# An antibody Fv against a WYL domain-containing protein

The target is a WYL domain-containing protein from a Tissierellia bacterium, possibly just one domain of it. The site is mostly β-strand, with charged side chains set among hydrophobic ones. All structures and binding outcomes here are computed, and none has been checked by experiment.

Target: MKVVAKPIEVLAVFSTDGNIRPYRFRVESQNHMQMIRVDRVICVEEERVAGIHAIHFDCRSRINDQEVMYQLRYQTHDCRWILFKI

Starting Fv: VH: QVQLVQSGAEVKKPGSSVKVSCKASGGLLRYHALGWVRQAPGQGLEWVGSVSWNTLKTNYARKFQGRVTITADKSSNIAYMELTSLRFEDTAVYYCARITLVFDLVRGRTYLSDMRVWGQGTTVTVSS VL: QSALTQPPSASGSPGQSVTISCTGTYNDIGKLDSVSWYQQHAGKVPKLMIFEVSWRHSGVPDRFSGSKSGNTASLTVSGLQAEDEADYYCSSFDFDTGNIVFGGGTKLTVL

In silico complex, binder last:
Amino acid sequence: MKVVAKPIEVLAVFSTDGNIRPYRFRVESQNHMQMIRVDRVICVEEERVAGIHAIHFDCRSRINDQEVMYQLRYQTHDCRWILFKI
Amino acid sequence: QVQLVQSGAEVKKPGSSVKVSCKASGGLLRYHALGWVRQAPGQGLEWVGSVSWNTLKTNYARKFQGRVTITADKSSNIAYMELTSLRFEDTAVYYCARITLVFDLVRGRTYLSDMRVWGQGTTVTVSS
Amino acid sequence: QSALTQPPSASGSPGQSVTISCTGTYNDIGKLDSVSWYQQHAGKVPKLMIFEVSWRHSGVPDRFSGSKSGNTASLTVSGLQAEDEADYYCSSFDFDTGNIVFGGGTKLTVL
Repeated sequence: MKVVAKPIEVLAVFSTDGNIRPYRFRVESQNHMQMIRVDRVICVEEERVAGIHAIHFDCRSRINDQEVMYQLRYQTHDCRWILFKI
Repeated sequence: QVQLVQSGAEVKKPGSSVKVSCKASGGLLRYHALGWVRQAPGQGLEWVGSVSWNTLKTNYARKFQGRVTITADKSSNIAYMELTSLRFEDTAVYYCARITLVFDLVRGRTYLSDMRVWGQGTTVTVSS
Repeated sequence: QSALTQPPSASGSPGQSVTISCTGTYNDIGKLDSVSWYQQHAGKVPKLMIFEVSWRHSGVPDRFSGSKSGNTASLTVSGLQAEDEADYYCSSFDFDTGNIVFGGGTKLTVL
């Protein structure tokens, strides 16, 4: 996977059990917003790096007839989502 | 890196109970389950059951239903497996493992998937 | 709940390919993409090799590959090496019970 660290907009559910589940996100590419549906979340890890608490979501989606793995990160203190690697 | 450290070996008499602990360190378990897998001498891996960390929901293999209780203490990051009415055939190495939860958002399903991190195992010997 | 069926043994010479089968039912292997494969050397803790049917865990050589067709999953070890001699277990999620089920294990011998 390749690190891209791109800020994104995410539609997510914050469940009553405290879990966060990303459903879809938008990423800017060449002046166009591309919508990507999260098909599966296959691993969730909580990490603290340099004092920054983030939740890492390893995801899969079918994009253009290909299965693509990628990682989303939610920085909990700043409430920011990042498409970190593809 | 998450590490799982289990309690030490146990020697028990038939009819008694054993409680094995599994402490997680180096990470949070909120989006995972803790599972228990045993292996009798010369035998294969056998599923015992699991507890989902955030919800504390349990699943027990039918074979152990009624004899096993799996619990988790979120504050200490310790999971426990208690097996009662011990028999000679319960002699085994008992492993804890961190289980990946997969969220299939297309189908609206969550399932237990794989065990990437394993404890060192706890030998339980049942003898008279 | 029922165990998944694996051959009890498999063998090959160095450099050959060996395929280990794992047969379950519609409600486990057939229905979901939750098949995993574990390698266990004698006296050691099991090690995850393949998850989600076909995805290699970090650090697993490319010569290990997984697939499934219907209710049968397969692990293929190509370019067989001496260190591949171990016991191999498949597992799957069982939709009906909510539990993991394991295969009986396959002892792989490198001749």

Numbering is sequential along each chain. H: and L: mark the binder's heavy and light chains, and unprefixed residues belong to the target. Each mutant is made from the running best, initially the starting Fv.

## CDR-H3 and the surface near Arg40

The first mutant changes H:Leu101 to Val, where the leucine only grazes Val41 and Ile42. It should bind the target about as well as the running best. Valine still brushes Val41, so this marginal position seems to tolerate trimming. Elsewhere, L:Asp33 gains a salt bridge to Arg40, while H:Tyr31 and H:Asn54 lose some contacts.

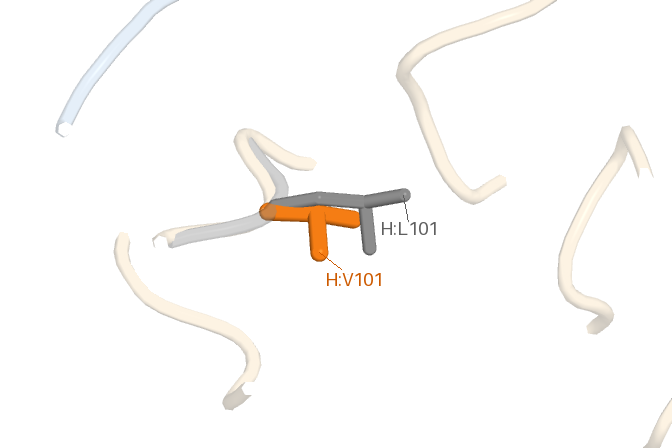
H:Leu101 to Val, with the old side chain gray and the new one orange; target residues, blue in these close-ups, are too distant to appear here. Dashes in these pictures mark polar contacts in a single prediction; the description keeps to bonds found in a majority of the models.

Next come H:Asp104 to Tyr and L:Glu52 to Leu. Both acids form salt bridges with Arg40, and the glutamate also pairs with Arg60. Modelling suggests far poorer binding, with no reliable placement of the Fv. Removing negative charge from this basic patch is the likely cause, though the two effects cannot be separated.

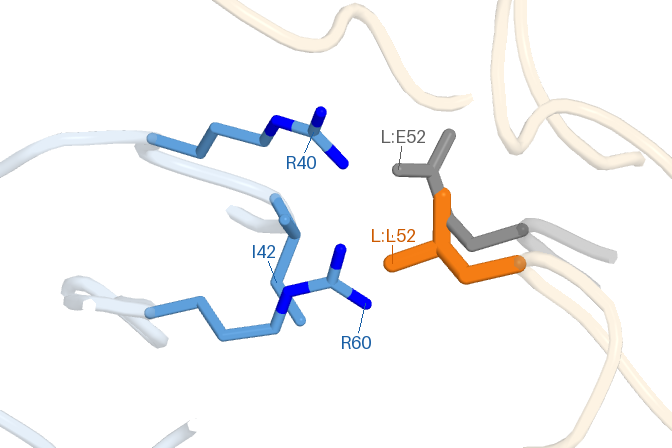
L:Glu52 to Leu, with target Arg40, Ile42 and Arg60.

## CDR-H1 and CDR-H3 along the strands

One mutant pairs H:Tyr31 to Ile with H:Tyr111 to Phe. H:Tyr31 lies against Asn19, Val44, Glu46 and Ile55 and hydrogen-bonds to the Ile20 backbone, while H:Tyr111 packs and hydrogen-bonds with Arg40. With both substitutions, recognition is predicted to continue roughly unaltered. Isoleucine keeps only Val44, phenylalanine has no stable contact, and H:Arg30 loses its salt bridge to Glu46. The contacts do not explain this tolerance.

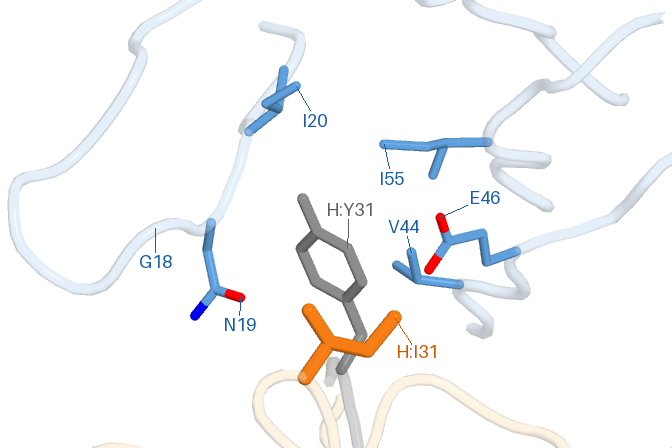
H:Tyr31 to Ile, with target Gly18, Asn19, Ile20, Val44, Glu46 and Ile55.

H:Arg30 to Trp comes with H:Arg107 to Gly. The first arginine touches Gly18, bonds to its backbone and pairs with Glu46; the second sits near the like-charged Arg40. If these were made, predicted binding would be essentially untouched. Tryptophan keeps only the Gly18 packing, and glycine makes no lasting contact. Relief of charge repulsion may offset the lost bonds, or neither may matter much.

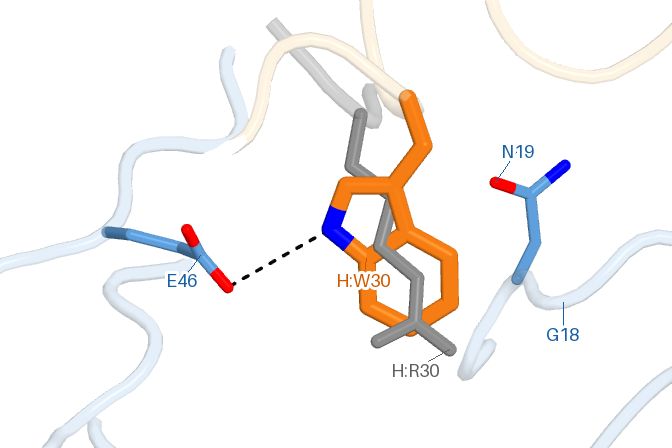
H:Arg30 to Trp, with target Gly18, Asn19 and Glu46.

The next mutant combines H:Leu28 to Gly, H:Asp104 to Asn and H:Arg116 to Leu. The old residues respectively rest on Glu46, pair with Arg40, and skim Ile42 and Cys43. The variant's computed affinity sinks far below the running best, and its pose is uncertain. Asparagine keeps aspartate's shape without its charge, which again suggests the salt bridge, but the other substitutions may contribute.

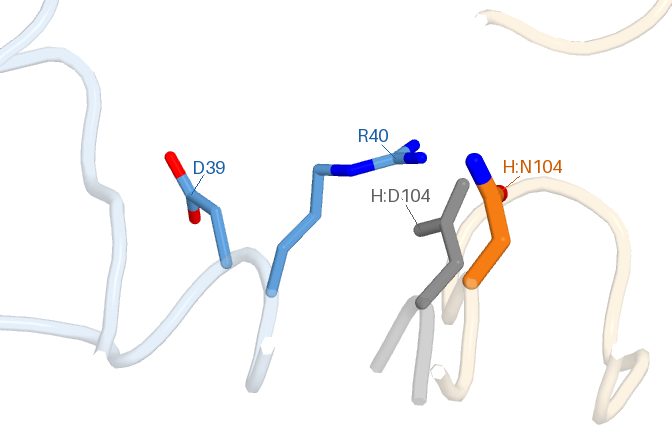
H:Asp104 to Asn, overlaid on the earlier design's pose, with target Asp39 and Arg40.

H:Tyr31 to Arg, H:Tyr111 to Thr and H:Arg116 to Thr alter the contacts around Val44, at Arg40 and beside Cys43. This mutant is expected to bind far less avidly than the running best. No dependable pose emerges, perhaps because aromatic packing disappears from both loops at once.

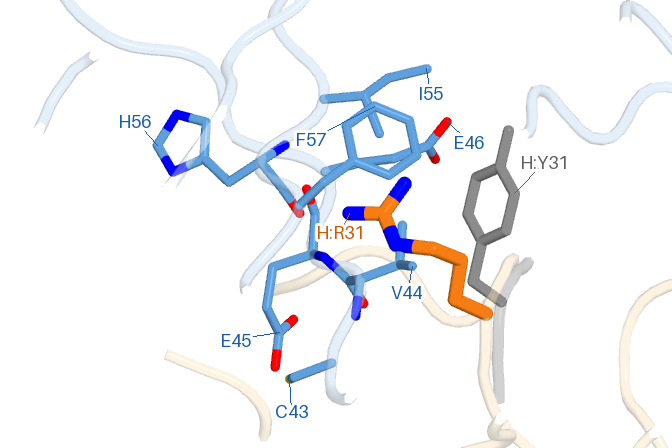
H:Tyr31 to Arg, overlaid on the earlier design's pose, with target Cys43 to Glu46 and Ile55 to Phe57.

H:Tyr31 to Ile now appears alone, replacing the ring that reaches from Asn19 to Ile55. Modelling suggests poorer binding, without a settled pose. Isoleucine is shorter and has no hydroxyl, so it probably cannot span this surface. Why it is tolerated alongside H:Phe111 is unclear.

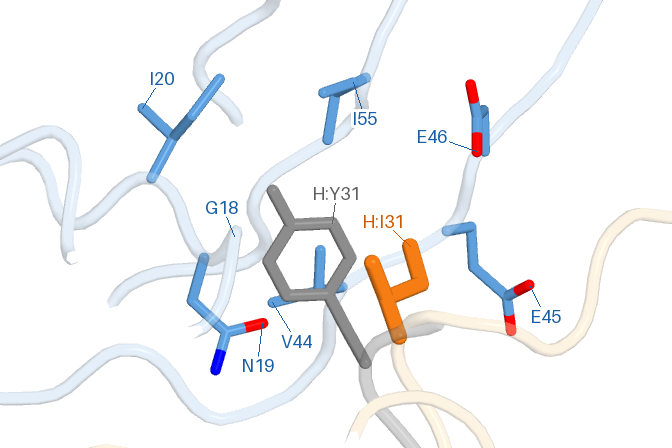
H:Tyr31 to Ile, with target Gly18 to Ile20, Val44 to Glu46 and Ile55.

H:Tyr31 to Glu is paired with H:His32 to Arg, changing that same ring and a neighbour bonded to the Val44 backbone. Should both be made, predicted recognition deteriorates. The pose is unresolved, but a glutamate near Glu46 and hydrophobic Val44 plausibly fits badly, and the arginine may add to the cost.

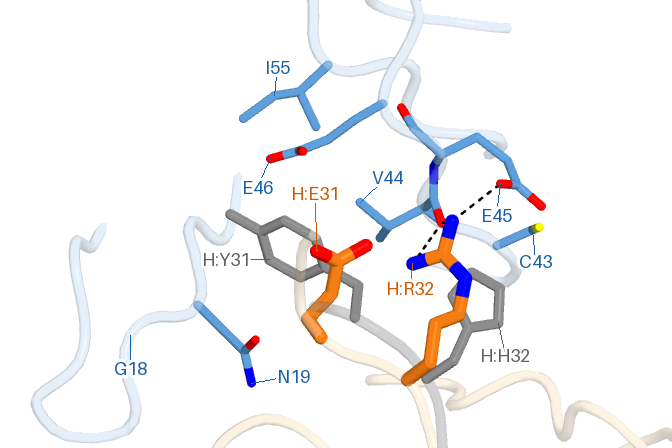
H:Tyr31 to Glu and H:His32 to Arg, with target Gly18, Asn19, Cys43 to Glu46 and Ile55.

## The backbone from Pro22 to Val44

H:Leu105 to Gln changes a residue that lies against Tyr23, Val38 and Asp39 and pairs backbone to backbone with Asp39. If it were made, binding would probably be improved in the model. Glutamine keeps the Tyr23 packing and Asp39 pairing and adds hydrogen bonds to the Pro22 and Val38 backbones. Its amide apparently satisfies polar groups that leucine cannot. This mutant becomes the running best.

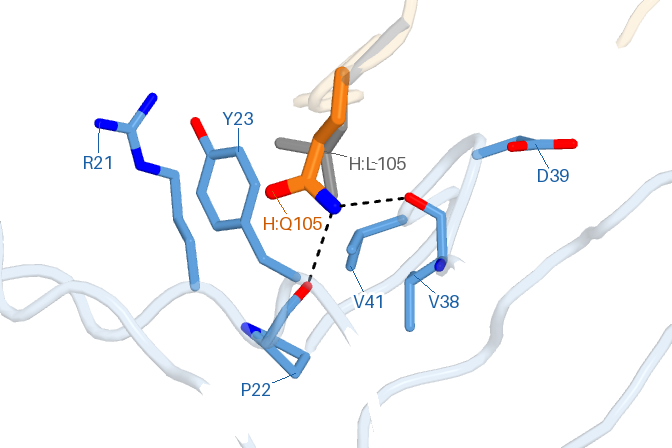
H:Leu105 to Gln, with target Arg21, Pro22, Tyr23, Val38, Asp39 and Val41.

H:Tyr31 to Arg returns with H:Val102 to Leu. Here the tyrosine contacts Asn19, Ile20, Val44 and Ile55, and the valine rests on Ile42. The variant's predicted affinity falls far below the running best, with no trustworthy pose. Arginine may be a poor substitute for the ring, and leucine may crowd Ile42.

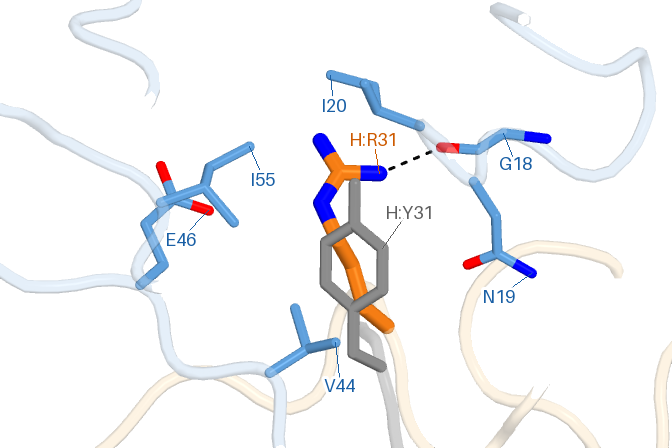
H:Tyr31 to Arg, with target Gly18, Asn19, Ile20, Val44, Glu46 and Ile55.

H:Arg30 to Gln accompanies H:Gln105 to Leu. The arginine bonds to the Gly18 backbone, and the glutamine to those of Pro22 and Val38. The mutant should bind less avidly than the running best, by prediction. H:Gln30 keeps the Gly18 bond and adds one to Asn19, whereas leucine loses the Pro22 and Val38 bonds, making that reversal the likelier cause.

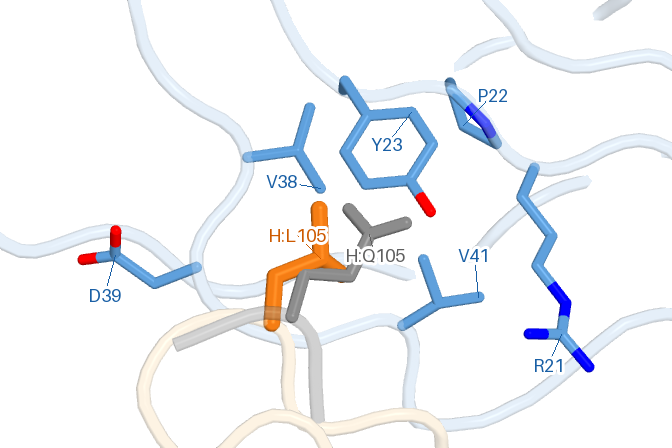
H:Gln105 to Leu, with target Arg21, Pro22, Tyr23, Val38, Asp39 and Val41.

H:Arg30 to Gln is then paired with H:Phe103 to Val. The arginine bonds to Gly18, while the phenylalanine covers Arg21 and Val41 and pairs with the Val41 backbone. Modelling suggests better binding. Both hydrogen-bonding contacts survive, the ring's packing goes, and H:Leu28 gains Glu45 and Ile55. Valine's preference for strand geometry may help, but neither substitution is isolated. Both enter the running best.

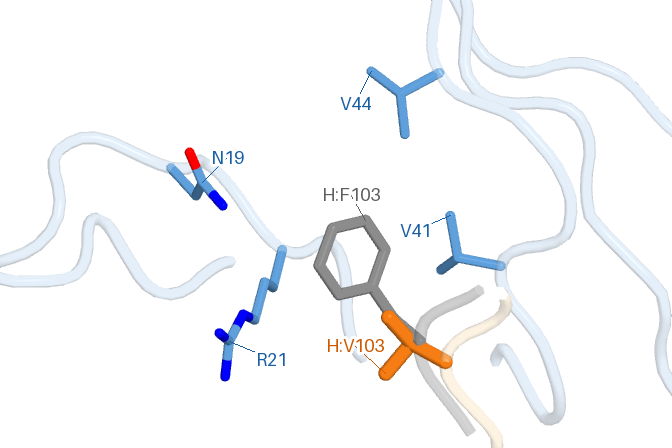
H:Phe103 to Val, with target Asn19, Arg21, Val41 and Val44.

H:His32 to Tyr and H:Gln105 to Asn change residues bonded to the Val44 backbone and to the Pro22 and Val38 backbones, respectively. With both made, recognition is expected to stay much the same. Asparagine reproduces glutamine's contacts, suggesting that the amide matters more than its reach. Tyrosine keeps the Val44 bond and adds one to Glu45, while H:Thr100 loses Cys43.

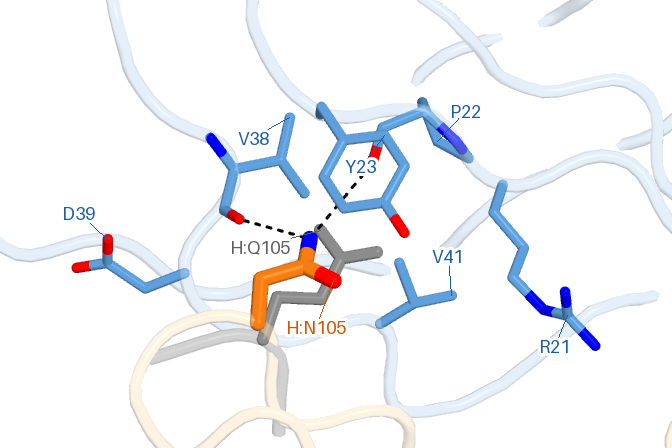
H:Gln105 to Asn, with target Arg21, Pro22, Tyr23, Val38, Asp39 and Val41.

## Around Arg40 and Asp17

H:Leu101 to Asp and H:Tyr111 to Ser replace a residue skimming Val41 and Ile42 and the ring held against Arg40. If these were made, predicted binding would be compromised. Aspartate still grazes Val41, but serine makes no stable contact. Uncovering Arg40 may be responsible, as may placing a charge beside hydrophobic residues.

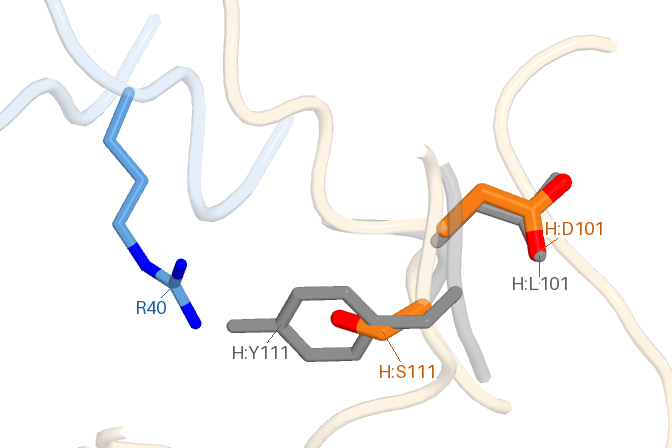
H:Leu101 to Asp and H:Tyr111 to Ser, with target Arg40.

H:Asp104 to Lys and H:Tyr111 to Ala change Arg40's salt-bridge partner and its aromatic neighbour. The variant's computed affinity drops far below the running best, and the Fv cannot be reliably placed. Lysine probably repels Arg40, and alanine offers it little surface.

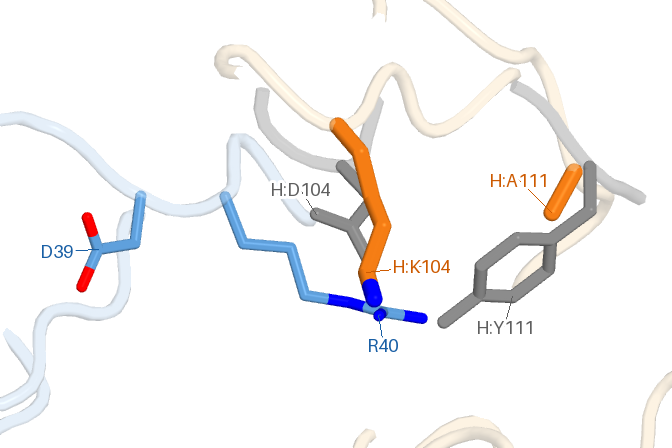
H:Asp104 to Lys and H:Tyr111 to Ala, with target Asp39 and Arg40.

Another mutant combines H:Asn54 to Lys, H:Thr100 to Asn and H:Tyr111 to Phe. The asparagine touches and hydrogen-bonds to Asp17, the threonine rests on Cys43, and the tyrosine packs and bonds with Arg40. It is predicted to bind more avidly than the running best. Lysine forms a salt bridge with Asp17, asparagine keeps Cys43, and phenylalanine stays against Arg40, where H:Val102 and H:Asp104 now pack too. The new charge pair is a plausible but unproven cause. All three are carried forward.

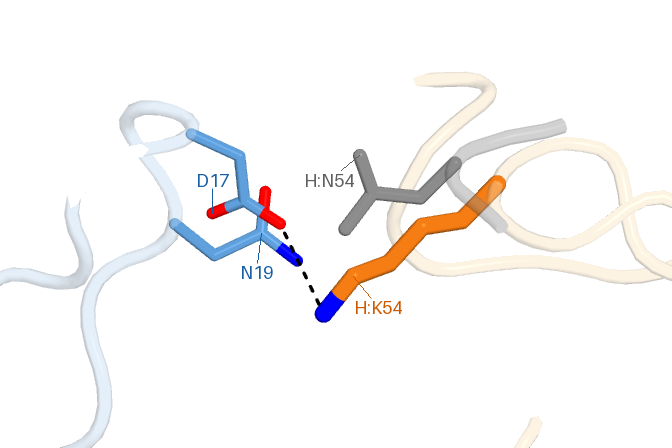
H:Asn54 to Lys, with target Asp17 and Asn19.

In the light chain, L:Leu32 to Ala comes with L:Phe93 to Tyr. The leucine just brushes Arg40, and the phenylalanine has no persistent target contact. Modelling suggests better binding. The alanine's backbone hydrogen-bonds to Arg40, perhaps because a smaller side chain allows a closer approach. Tyrosine remains off the target, so any contribution is probably indirect. Both are kept.

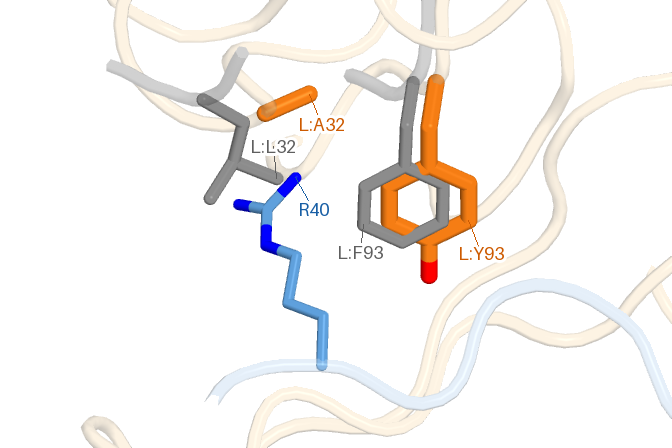
L:Leu32 to Ala and L:Phe93 to Tyr, with target Arg40.

## The whole interface

The best design carries H:Gln30, H:Lys54, H:Asn100, H:Val103, H:Gln105, H:Phe111, L:Ala32 and L:Tyr93. Its interface is modelled with confidence, and its predicted binding is far better than the starting Fv's.

Final Fv: VH: QVQLVQSGAEVKKPGSSVKVSCKASGGLLQYHALGWVRQAPGQGLEWVGSVSWKTLKTNYARKFQGRVTITADKSSNIAYMELTSLRFEDTAVYYCARINLVVDQVRGRTFLSDMRVWGQGTTVTVSS VL: QSALTQPPSASGSPGQSVTISCTGTYNDIGKADSVSWYQQHAGKVPKLMIFEVSWRHSGVPDRFSGSKSGNTASLTVSGLQAEDEADYYCSSYDFDTGNIVFGGGTKLTVL

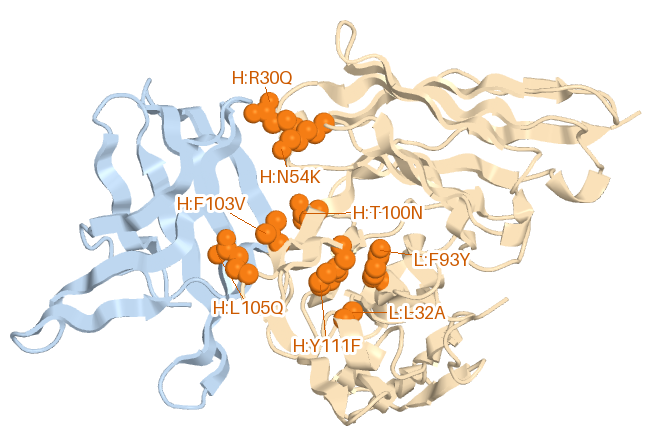
The final complex, with the target pale blue, the binder pale orange and side chains that differ from the start as orange spheres.

The predictions favor acids facing Arg40 and Arg60, supplied by H:Asp104 and L:Glu52, and an aromatic ring at H:111 whose hydroxyl appears dispensable. They favor backbone pairing from H:103 and H:105 to Val41 and Asp39, with an amide side chain at H:105 for the Pro22 and Val38 backbones. Tyrosine is the safest choice at H:31, between Asn19 and Val44. Valine at H:103, lysine at H:54 facing Asp17 and alanine at L:32 are also favored, though only as parts of combined changes.

On evidence that also comes from combined substitutions, the predictions argue against removing or reversing the charge at H:104, putting a small residue at H:111, or placing a charged one at H:31.